# Fitting a minibinder to a MarR family regulator

The site on this DNA-binding MarR family transcriptional regulator from Rhizobiaceae poses a problem of mixed chemistry. Its helices expose leucine, methionine and alanine among arginines and glutamates, so a binder must cover nonpolar surface without burying charges that have no partner.

Target sequence: MLVAMSSDDDEKTGPSAFARIGAAMGRMRIMTGRRYIGRLAISRVGAGLELSHLDVLSLVRRLGLEQEVTVGAVAEQLRIDHSRASRIVTDLVKRGVVRRAASQEDGRRTIVTLTEDGMQLLARVNGVKEEVLAKVLGDWSQEDMAAFATLYTRFIEGLEAQARDFDAENAGK

Starting 73-residue minibinder: SLTEEQIRRARSFLAVLKSIKPEALSMPEAKRIRRELIREAKAMLKNGDASDETWRKLAKAARTLVDSHDIFG

Predicted structure:
């Protein structure tokens, strides 16, 4: 009995769909961990940007939807010390993409906001990421793209639901 | 009436949304959602009447709008 896994002769008898999904997830984790798309976007946008610049810019925008953003909040969310966060913010201020201001409630608190140039920079970065994705999907049929969008979204929602259930179990103890 | 923290939160929310140029939103529905979120946040500030539930719904919708422009990486 052959236990052969010859891909050329047995394509239709290859790994199960479940196994193929798991393998693809592992490869995606490696790609996202290497920051490939972010690094490519920096390469195309230029201007000496680093991933830490993009991470802080994106975070300042996202946190700004919830509250005024402090350097301390940036440090906490990125899991870096305050002095490192402050140095990155200072560099972004020098580049004209971020500004500091005193908090209206507490003049000793410094808040951080994106400038119009900072928002435009993030838009350029996201545009590059969209171009990369469009190239990856460029020869897909409309049917396949729609199916992938539906199924991938459903998969992610399932993972998010499991994460919420885990958090609820640990909060309730 | 709104607390000072609620006012600061709403002002920060508005600043972020206003800074997103409508031209950067490719879908007409995204442009509409942005406009509606701005209108609702302005109304909360003007009327001084915003529940935590209403705020959470606004923030969630705004995060979805913002996240649609931030592909992983």
């Amino acid at each position: 009995m052959l236990v052969a896994m010859s891909s050329d002769d047995d394509e239709k008898t290859g790994p199960s769909a479940f196994a193929r999904i798991g393998a693809a997830m592992g490869r995606m984790r490696i790609m996202t961990g290497r920051r490939y798309i972010g690094r490519l976007a920096i390469s195309r946008v230029g201007a000496g940007l680093e991933l830490s610049h993009l991470d802080v810019l994106s975070l300042v925008r996202r946190l700004g939807l919830e509250q005024e953003v402090t350097v301390g909040a940036v440090a906490e969310q990125l899991r870096i010390d305050h002095s490192r966060a402050s140095r990155i913010v200072t560099d972004l201020v020098k580049r004209g993409v971020v500004r500091r201001a005193a908090s209206q409630e507490d003049g000793r608190r410094t808040i951080v906001t994106l400038t119009e140039d900072g928002m435009q920079l993030l838009a350029r970065v996201n545009g590059v990421k969209e171009e990369v994705l469009a190239k990856v999907l460029g020869d897909w049929s409309q049917e396949d793209m729609a199916a992938f969008a539906t199924l991938y979204t459903r998969f992610i929602e399932g993972l998010e639901a499991q994460a919420r259930d885990f958090d609820a179990e640990n909060a309730g103890k | 009436s709104l607390t000072e923290e609620q006012i600061r939160r709403a002002r920060s929310f508005l600043a972020v949304l206003k800074s997103i140029k409508p031209e950067a939103l490719s879908m007409p529905e995204a442009k509409r959602i942005r406009r509606e979120l701005i209108r609702e946040a302005k109304a909360m500030l003007k009327n001084g009447d915003a529940s935590d539930e209403t705020w959470r719904k606004l923030a969630k919708a705004a995060r979805t709008l913002v996240d649609s422009h931030d592909i992983f990486g």

All structures and binding effects described here are computed predictions, not measurements. Each round mutates the baseline, the best design so far, and is compared with it. Target residues are labelled as such, and all others belong to the binder.

## The helical faces and the central loop

Round 1 combines F13H in helix 1 with V66L in helix 3. F13 rests against target L65 and shares a backbone hydrogen bond with target G64, while V66 touches target R61 and L65. The variant ranks worse and is set aside. No reliable bound arrangement emerges, so contacts cannot explain the result.

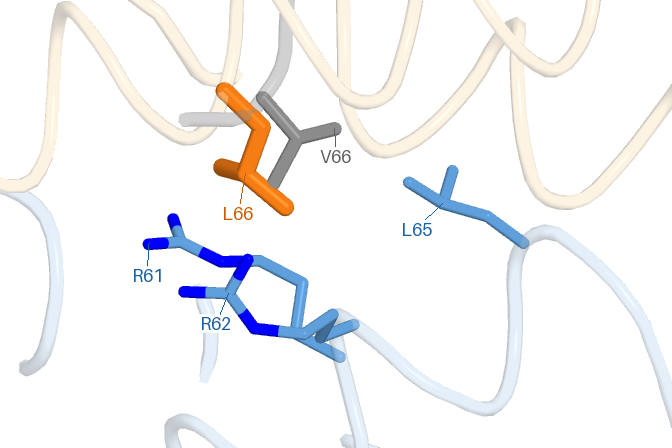
V66L beside target R61, R62 and L65, with the old side chain gray, the new one orange and target residues blue. Throughout, dashed lines are the polar contacts of just the one model drawn; the text follows the consensus of the predictions, so the two can differ.

Round 2 pairs A24F, at a central loop position with no stable target contact, with A62V, where a helix 3 alanine touches target L65. Predicted affinity increases greatly, and both mutations enter the baseline. F24 lies against target A123 and R124, V62 only grazes target L65, and the S26 backbone gains a hydrogen bond to target E130. Surface buried by the new ring is a plausible cause, though neither mutation is tested alone.

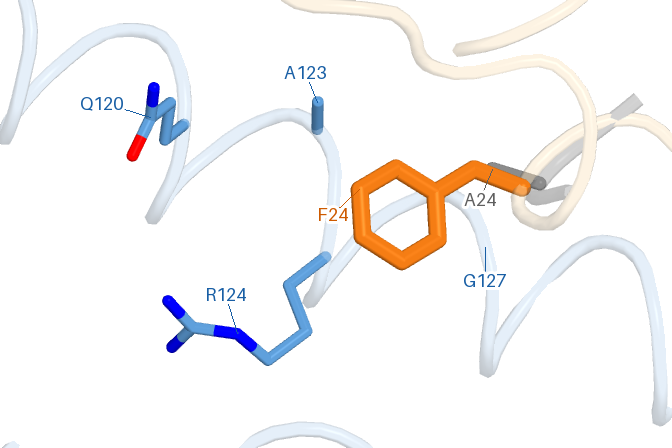
A24F near target Q120, A123, R124 and G127, with the old binder superimposed on the new pose.

Round 3 tries A15I and K21N. In helix 1, A15 touches target M119, while the loop residue K21 skims target Q120. The predicted effect is negative, so the baseline stands. I15 reaches target E116 as well as M119, and N21 hydrogen-bonds to target E130, but the binder shifts and R9 loses contacts with target L65 and E66. The local gains may come at the expense of the overall fit.

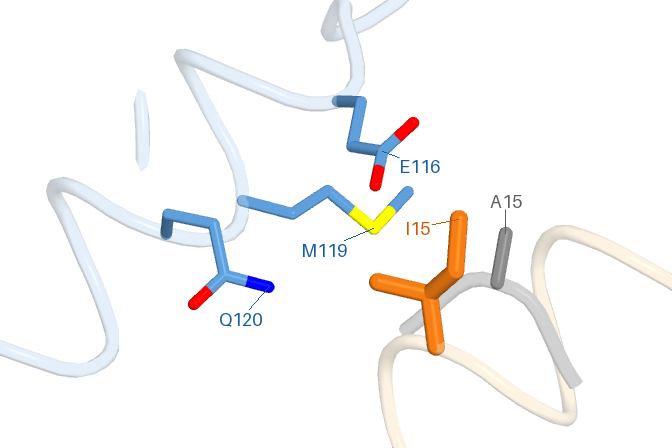
A15I with target E116, M119 and Q120.

Round 4 introduces S26N and V62I. The loop serine hydrogen-bonds to target E130, and the valine makes marginal contact with target L65. This pair ranks far worse and is dropped. I62 settles against target L65, but N26 has no lasting contact, and F24 moves from target A123 and R124 to target G127. Either mutation could be unseating the loop, which probably outweighs the closer helical packing.

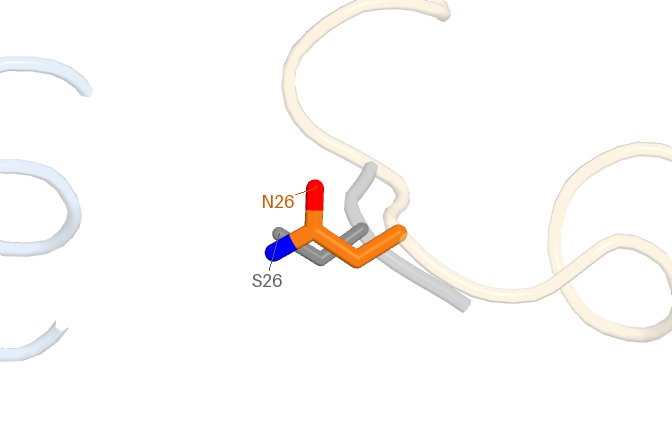
S26N, with the old binder superimposed on the new pose and no target residues drawn.

Round 5 makes S12N and F24Y. S12, in helix 1, lightly touches target G64 and L65, and F24 covers target A123 and R124. Predicted affinity increases, and both are carried forward. N12 hydrogen-bonds to the backbone of target G64, while Y24 retains the ring's partners. The gain could reflect the new bond, a more polar ring suiting its partly charged surroundings, or both.

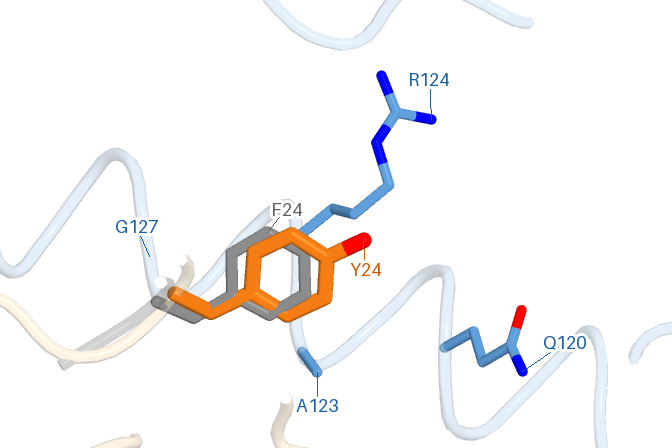
F24Y with target Q120, A123, R124 and G127.

## The tail, helix 1 and the loop edges

Round 6 tests D70E in the C-terminal tail, where the aspartate hydrogen-bonds to target S58 and leans on target N126. The design ranks worse, so D70 stays. E70 only brushes target S58, R61, R62 and N126, and neighboring H69 loses its hydrogen bond to target E130. Since the charge is unchanged, the extra methylene probably misplaces the carboxylate.

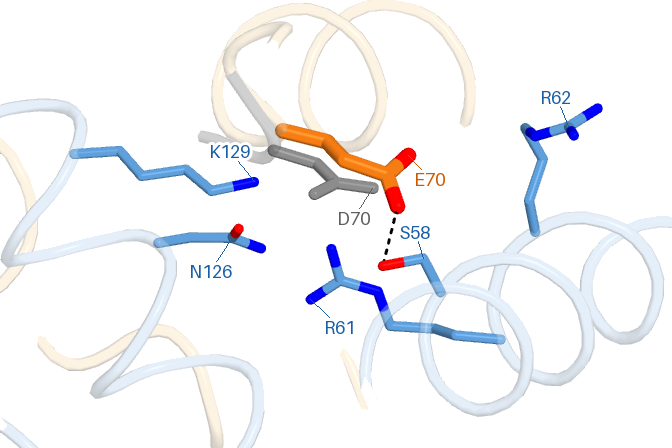
D70E with target S58, R61, R62, N126 and K129.

In round 7, N12Y replaces the asparagine bonded to the backbone of target G64. The predicted effect is positive, and Y12 joins the baseline. It hydrogen-bonds to the backbone of target R61 and spreads across target G64, L65 and M119, while V16 also gains contact with that methionine. Glycine has no side chain, so target G64 likely leaves room for a flat ring to lie close to the helix.

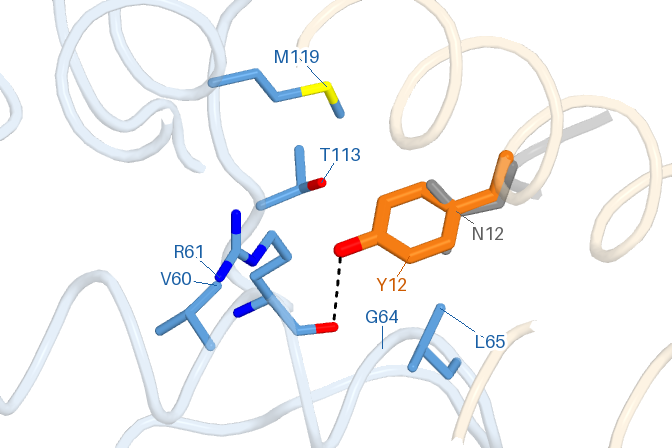
N12Y with target V60, R61, G64, L65, T113 and M119.

Round 8 makes L25H at a loop residue that just reaches target E130. Predicted affinity decreases, and leucine is retained. H25 finds no stable partner, and H69 loses its bond to target E130, although D67 gains a salt bridge to target R62. Leucine may help shape the loop, but its slim target contact leaves the cause uncertain.

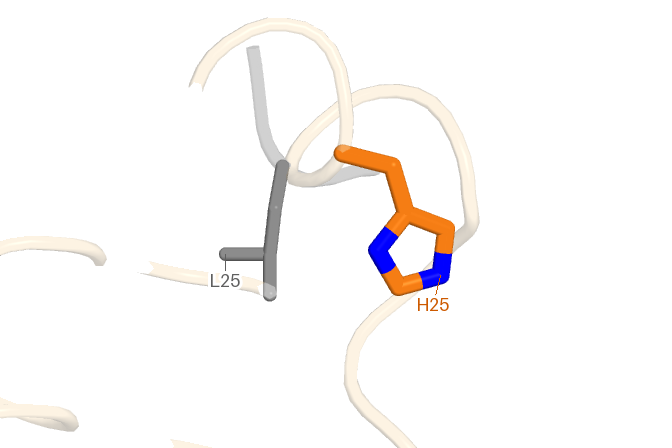
L25H, with the old binder superimposed on the new pose and no target residues drawn.

Round 9 tries D70Y, replacing an aspartate that now hydrogen-bonds to both target S58 and N126. It ranks worse, leaving the baseline unchanged. Y70 holds no persistent contact with the target. Together with D70E, this suggests that the polar spot suits a short hydrogen-bond acceptor.

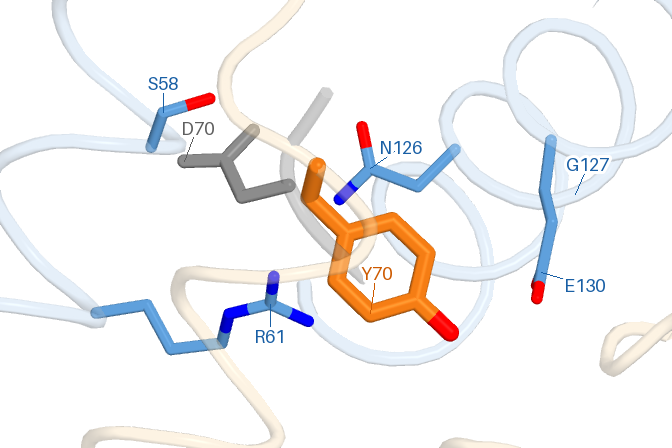
D70Y with target S58, R61, N126, G127 and E130.

Round 10 couples I20Y with G73N. The loop residue I20 grazes target R61 and A123, and the terminal G73 bonds through its backbone to target R35. Predicted affinity decreases sharply, and neither is kept. Y20 hydrogen-bonds to target R61 and N73 preserves the backbone bond, but the bonds from S26 to the target E130 backbone and from D70 to target N126 disappear. Added bulk may strain the fit, though the contacts do not explain so large a drop.

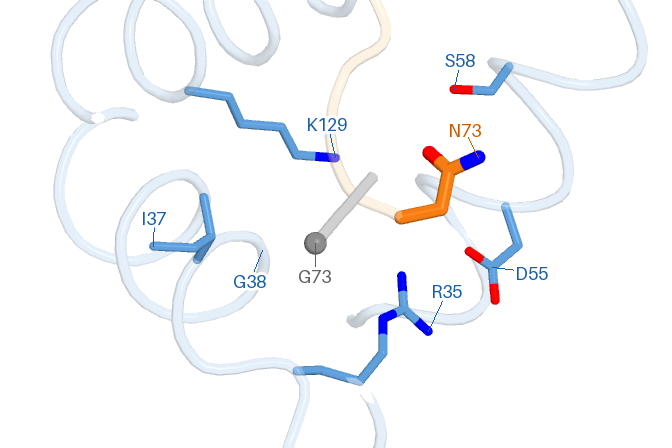
G73N with target R35, I37, G38, D55, S58 and K129.

Round 11 places I71P in the tail. I71 touches target K129, E130 and L133, and its backbone hydrogen-bonds to that lysine. The ranking is essentially unchanged, and the baseline keeps isoleucine. Proline holds the same packing partners without the hydrogen bond, perhaps compensated by a new salt bridge from D70 to target K129. Both bonds lost in round 10 vanish here too, which cautions against blaming them alone for that result.

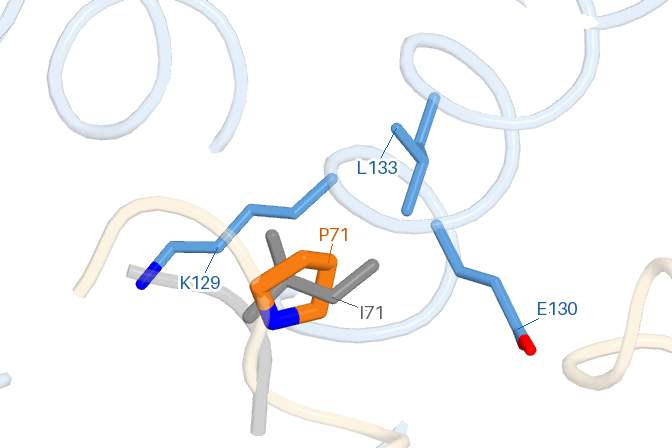
I71P with target K129, E130 and L133.

## The surface around target L65, M119 and A123

Round 12 tests Y12Q, exchanging the residue that covers target G64, L65 and M119 and bonds to the target R61 backbone. The predicted effect is strongly negative, so tyrosine remains. Q12 makes only glancing contact with target G64 and L65, and R63 no longer rests on that leucine. A flexible amide apparently cannot replace the ring's broad surface, in agreement with round 7.

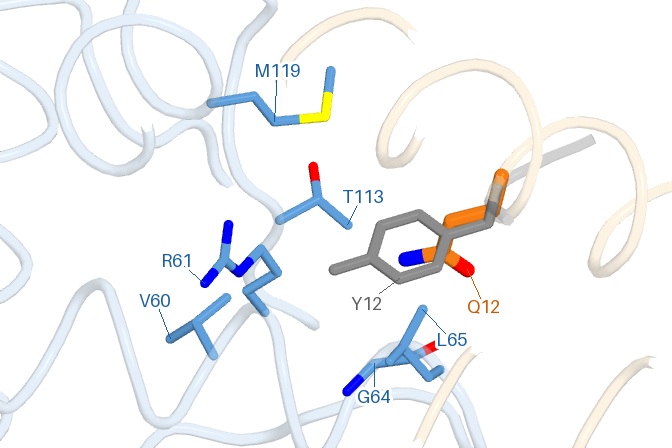
Y12Q with target V60, R61, G64, L65, T113 and M119.

Round 13 combines R8W and Y24F. R8, in helix 1, touches target Q104, and Y24 sits on target A123 and R124. The combination ranks worse and is discarded. Both new residues keep those partners, while R9 switches its hydrogen bond from the backbone of target L65 to that of target G64. Losing either the arginine's charge or the tyrosine's hydroxyl could matter. A preference for Y24 would fit round 5, but neither round isolates it.

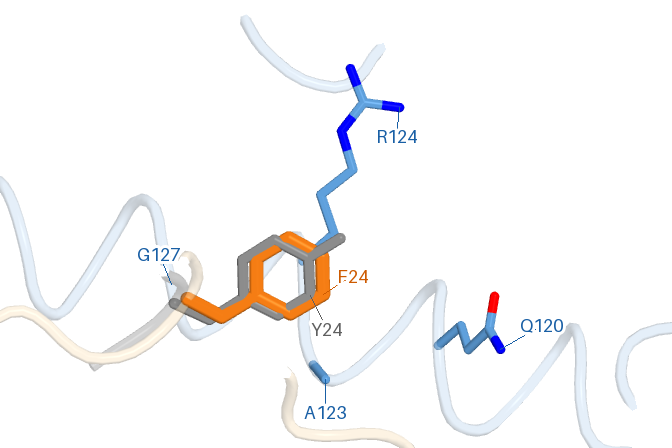
Y24F with target Q120, A123, R124 and G127.

Round 14 makes S19A in helix 1, where serine contacts target M119. Predicted affinity stays about level, and the mutation is not adopted. A19 touches target M119 and Q120, suggesting that the serine hydroxyl contributes little here.

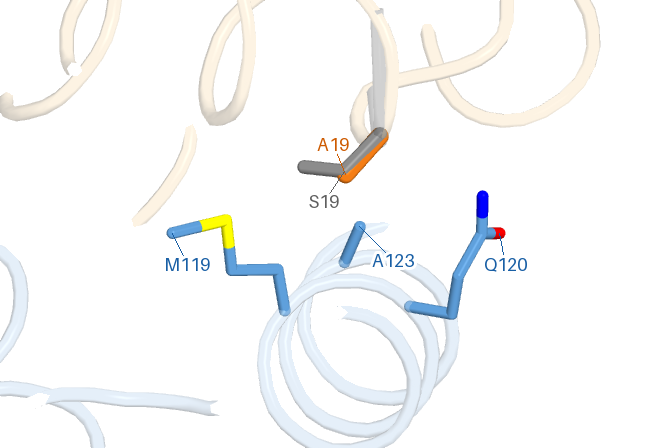
S19A with target M119, Q120 and A123.

Round 15 pairs Y12F with S26Y. Y12 spans target G64, L65 and M119 and bonds to target R61, while S26 bonds to target E130. The predicted effect is roughly neutral, so the baseline stands. F12 loses the hydrogen bond but lies against all four of the tyrosine's partners. Y26 keeps a backbone bond to target E130 and rests on target E130 and A134. The ring at position 12 seems more important than its hydroxyl, although Y26 could be masking a loss.

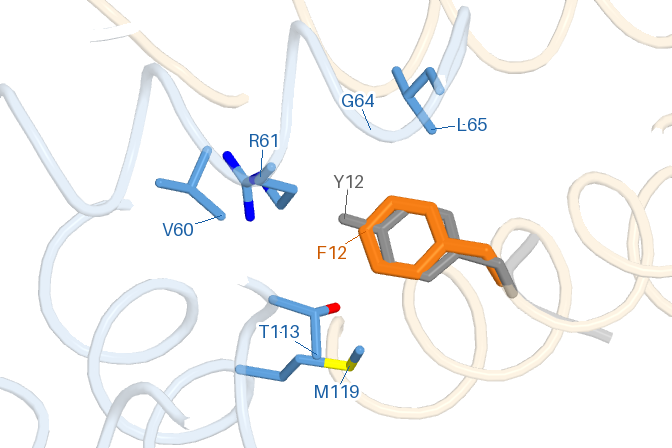
Y12F with target V60, R61, G64, L65, T113 and M119.

Round 16 introduces Y24R and R63W. Y24 covers target A123 and R124. In helix 3, R63 touches target L65 and forms a salt bridge with target E66, despite the nearby positive charge of target R62. The variant ranks far worse and is not kept. R24 contacts target G127 instead, and W63 lies against target R62 and L65 without a salt bridge. Loss of the loop's ring, repulsion from target R124 and the missing charge pair may all contribute.

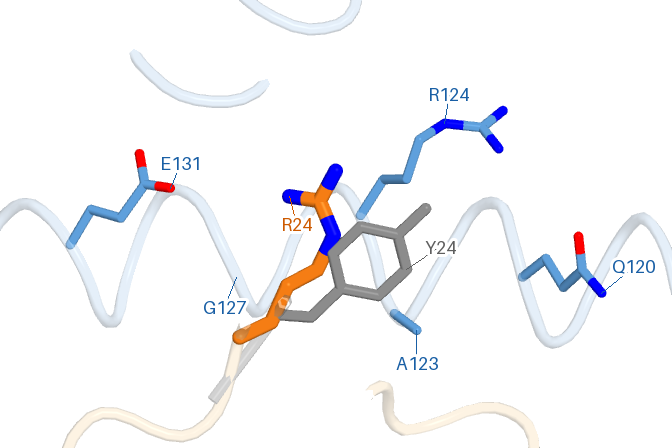
Y24R with target Q120, A123, R124, G127 and E131.

## The whole interface

The best design is the baseline set in round 7. It carries S12Y, A24Y and A62V relative to the start and ranks far better than that design.

Final sequence: SLTEEQIRRARYFLAVLKSIKPEYLSMPEAKRIRRELIREAKAMLKNGDASDETWRKLAKAVRTLVDSHDIFG

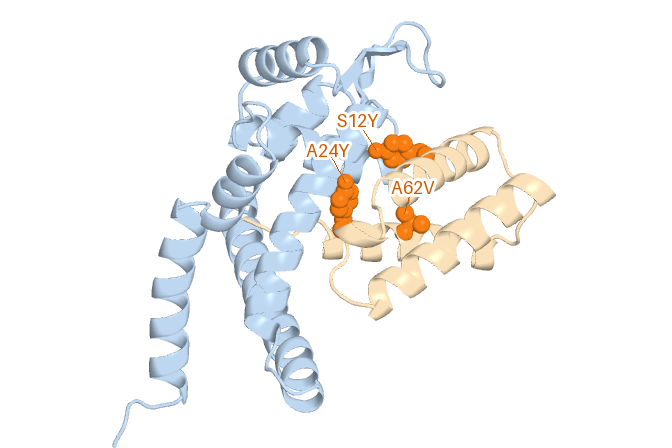
The final complex, with the target pale blue, the binder pale orange and side chains that differ from the start as orange spheres.

The predictions favor two aromatic anchors. The clearest is position 12, where a ring covers target G64, L65 and M119 and outperforms the amides tried. Position 24 appears to want a ring against target A123 and R124, possibly tyrosine over phenylalanine, though that evidence comes from paired mutations. Around them, F13 and V66 cover target L65, and the compact A15, V16 and S19 meet target M119.

At the polar edge, the predictions favor a short aspartate at position 70 for target S58 and N126, and a loop that holds the backbone of position 26 near target E130. R9 and R63 pair with target E66, while position 71 accepts isoleucine or proline. The modelled results argue against longer or bulkier residues at 70, histidine at 25, and mutations that add a local contact while displacing established ones.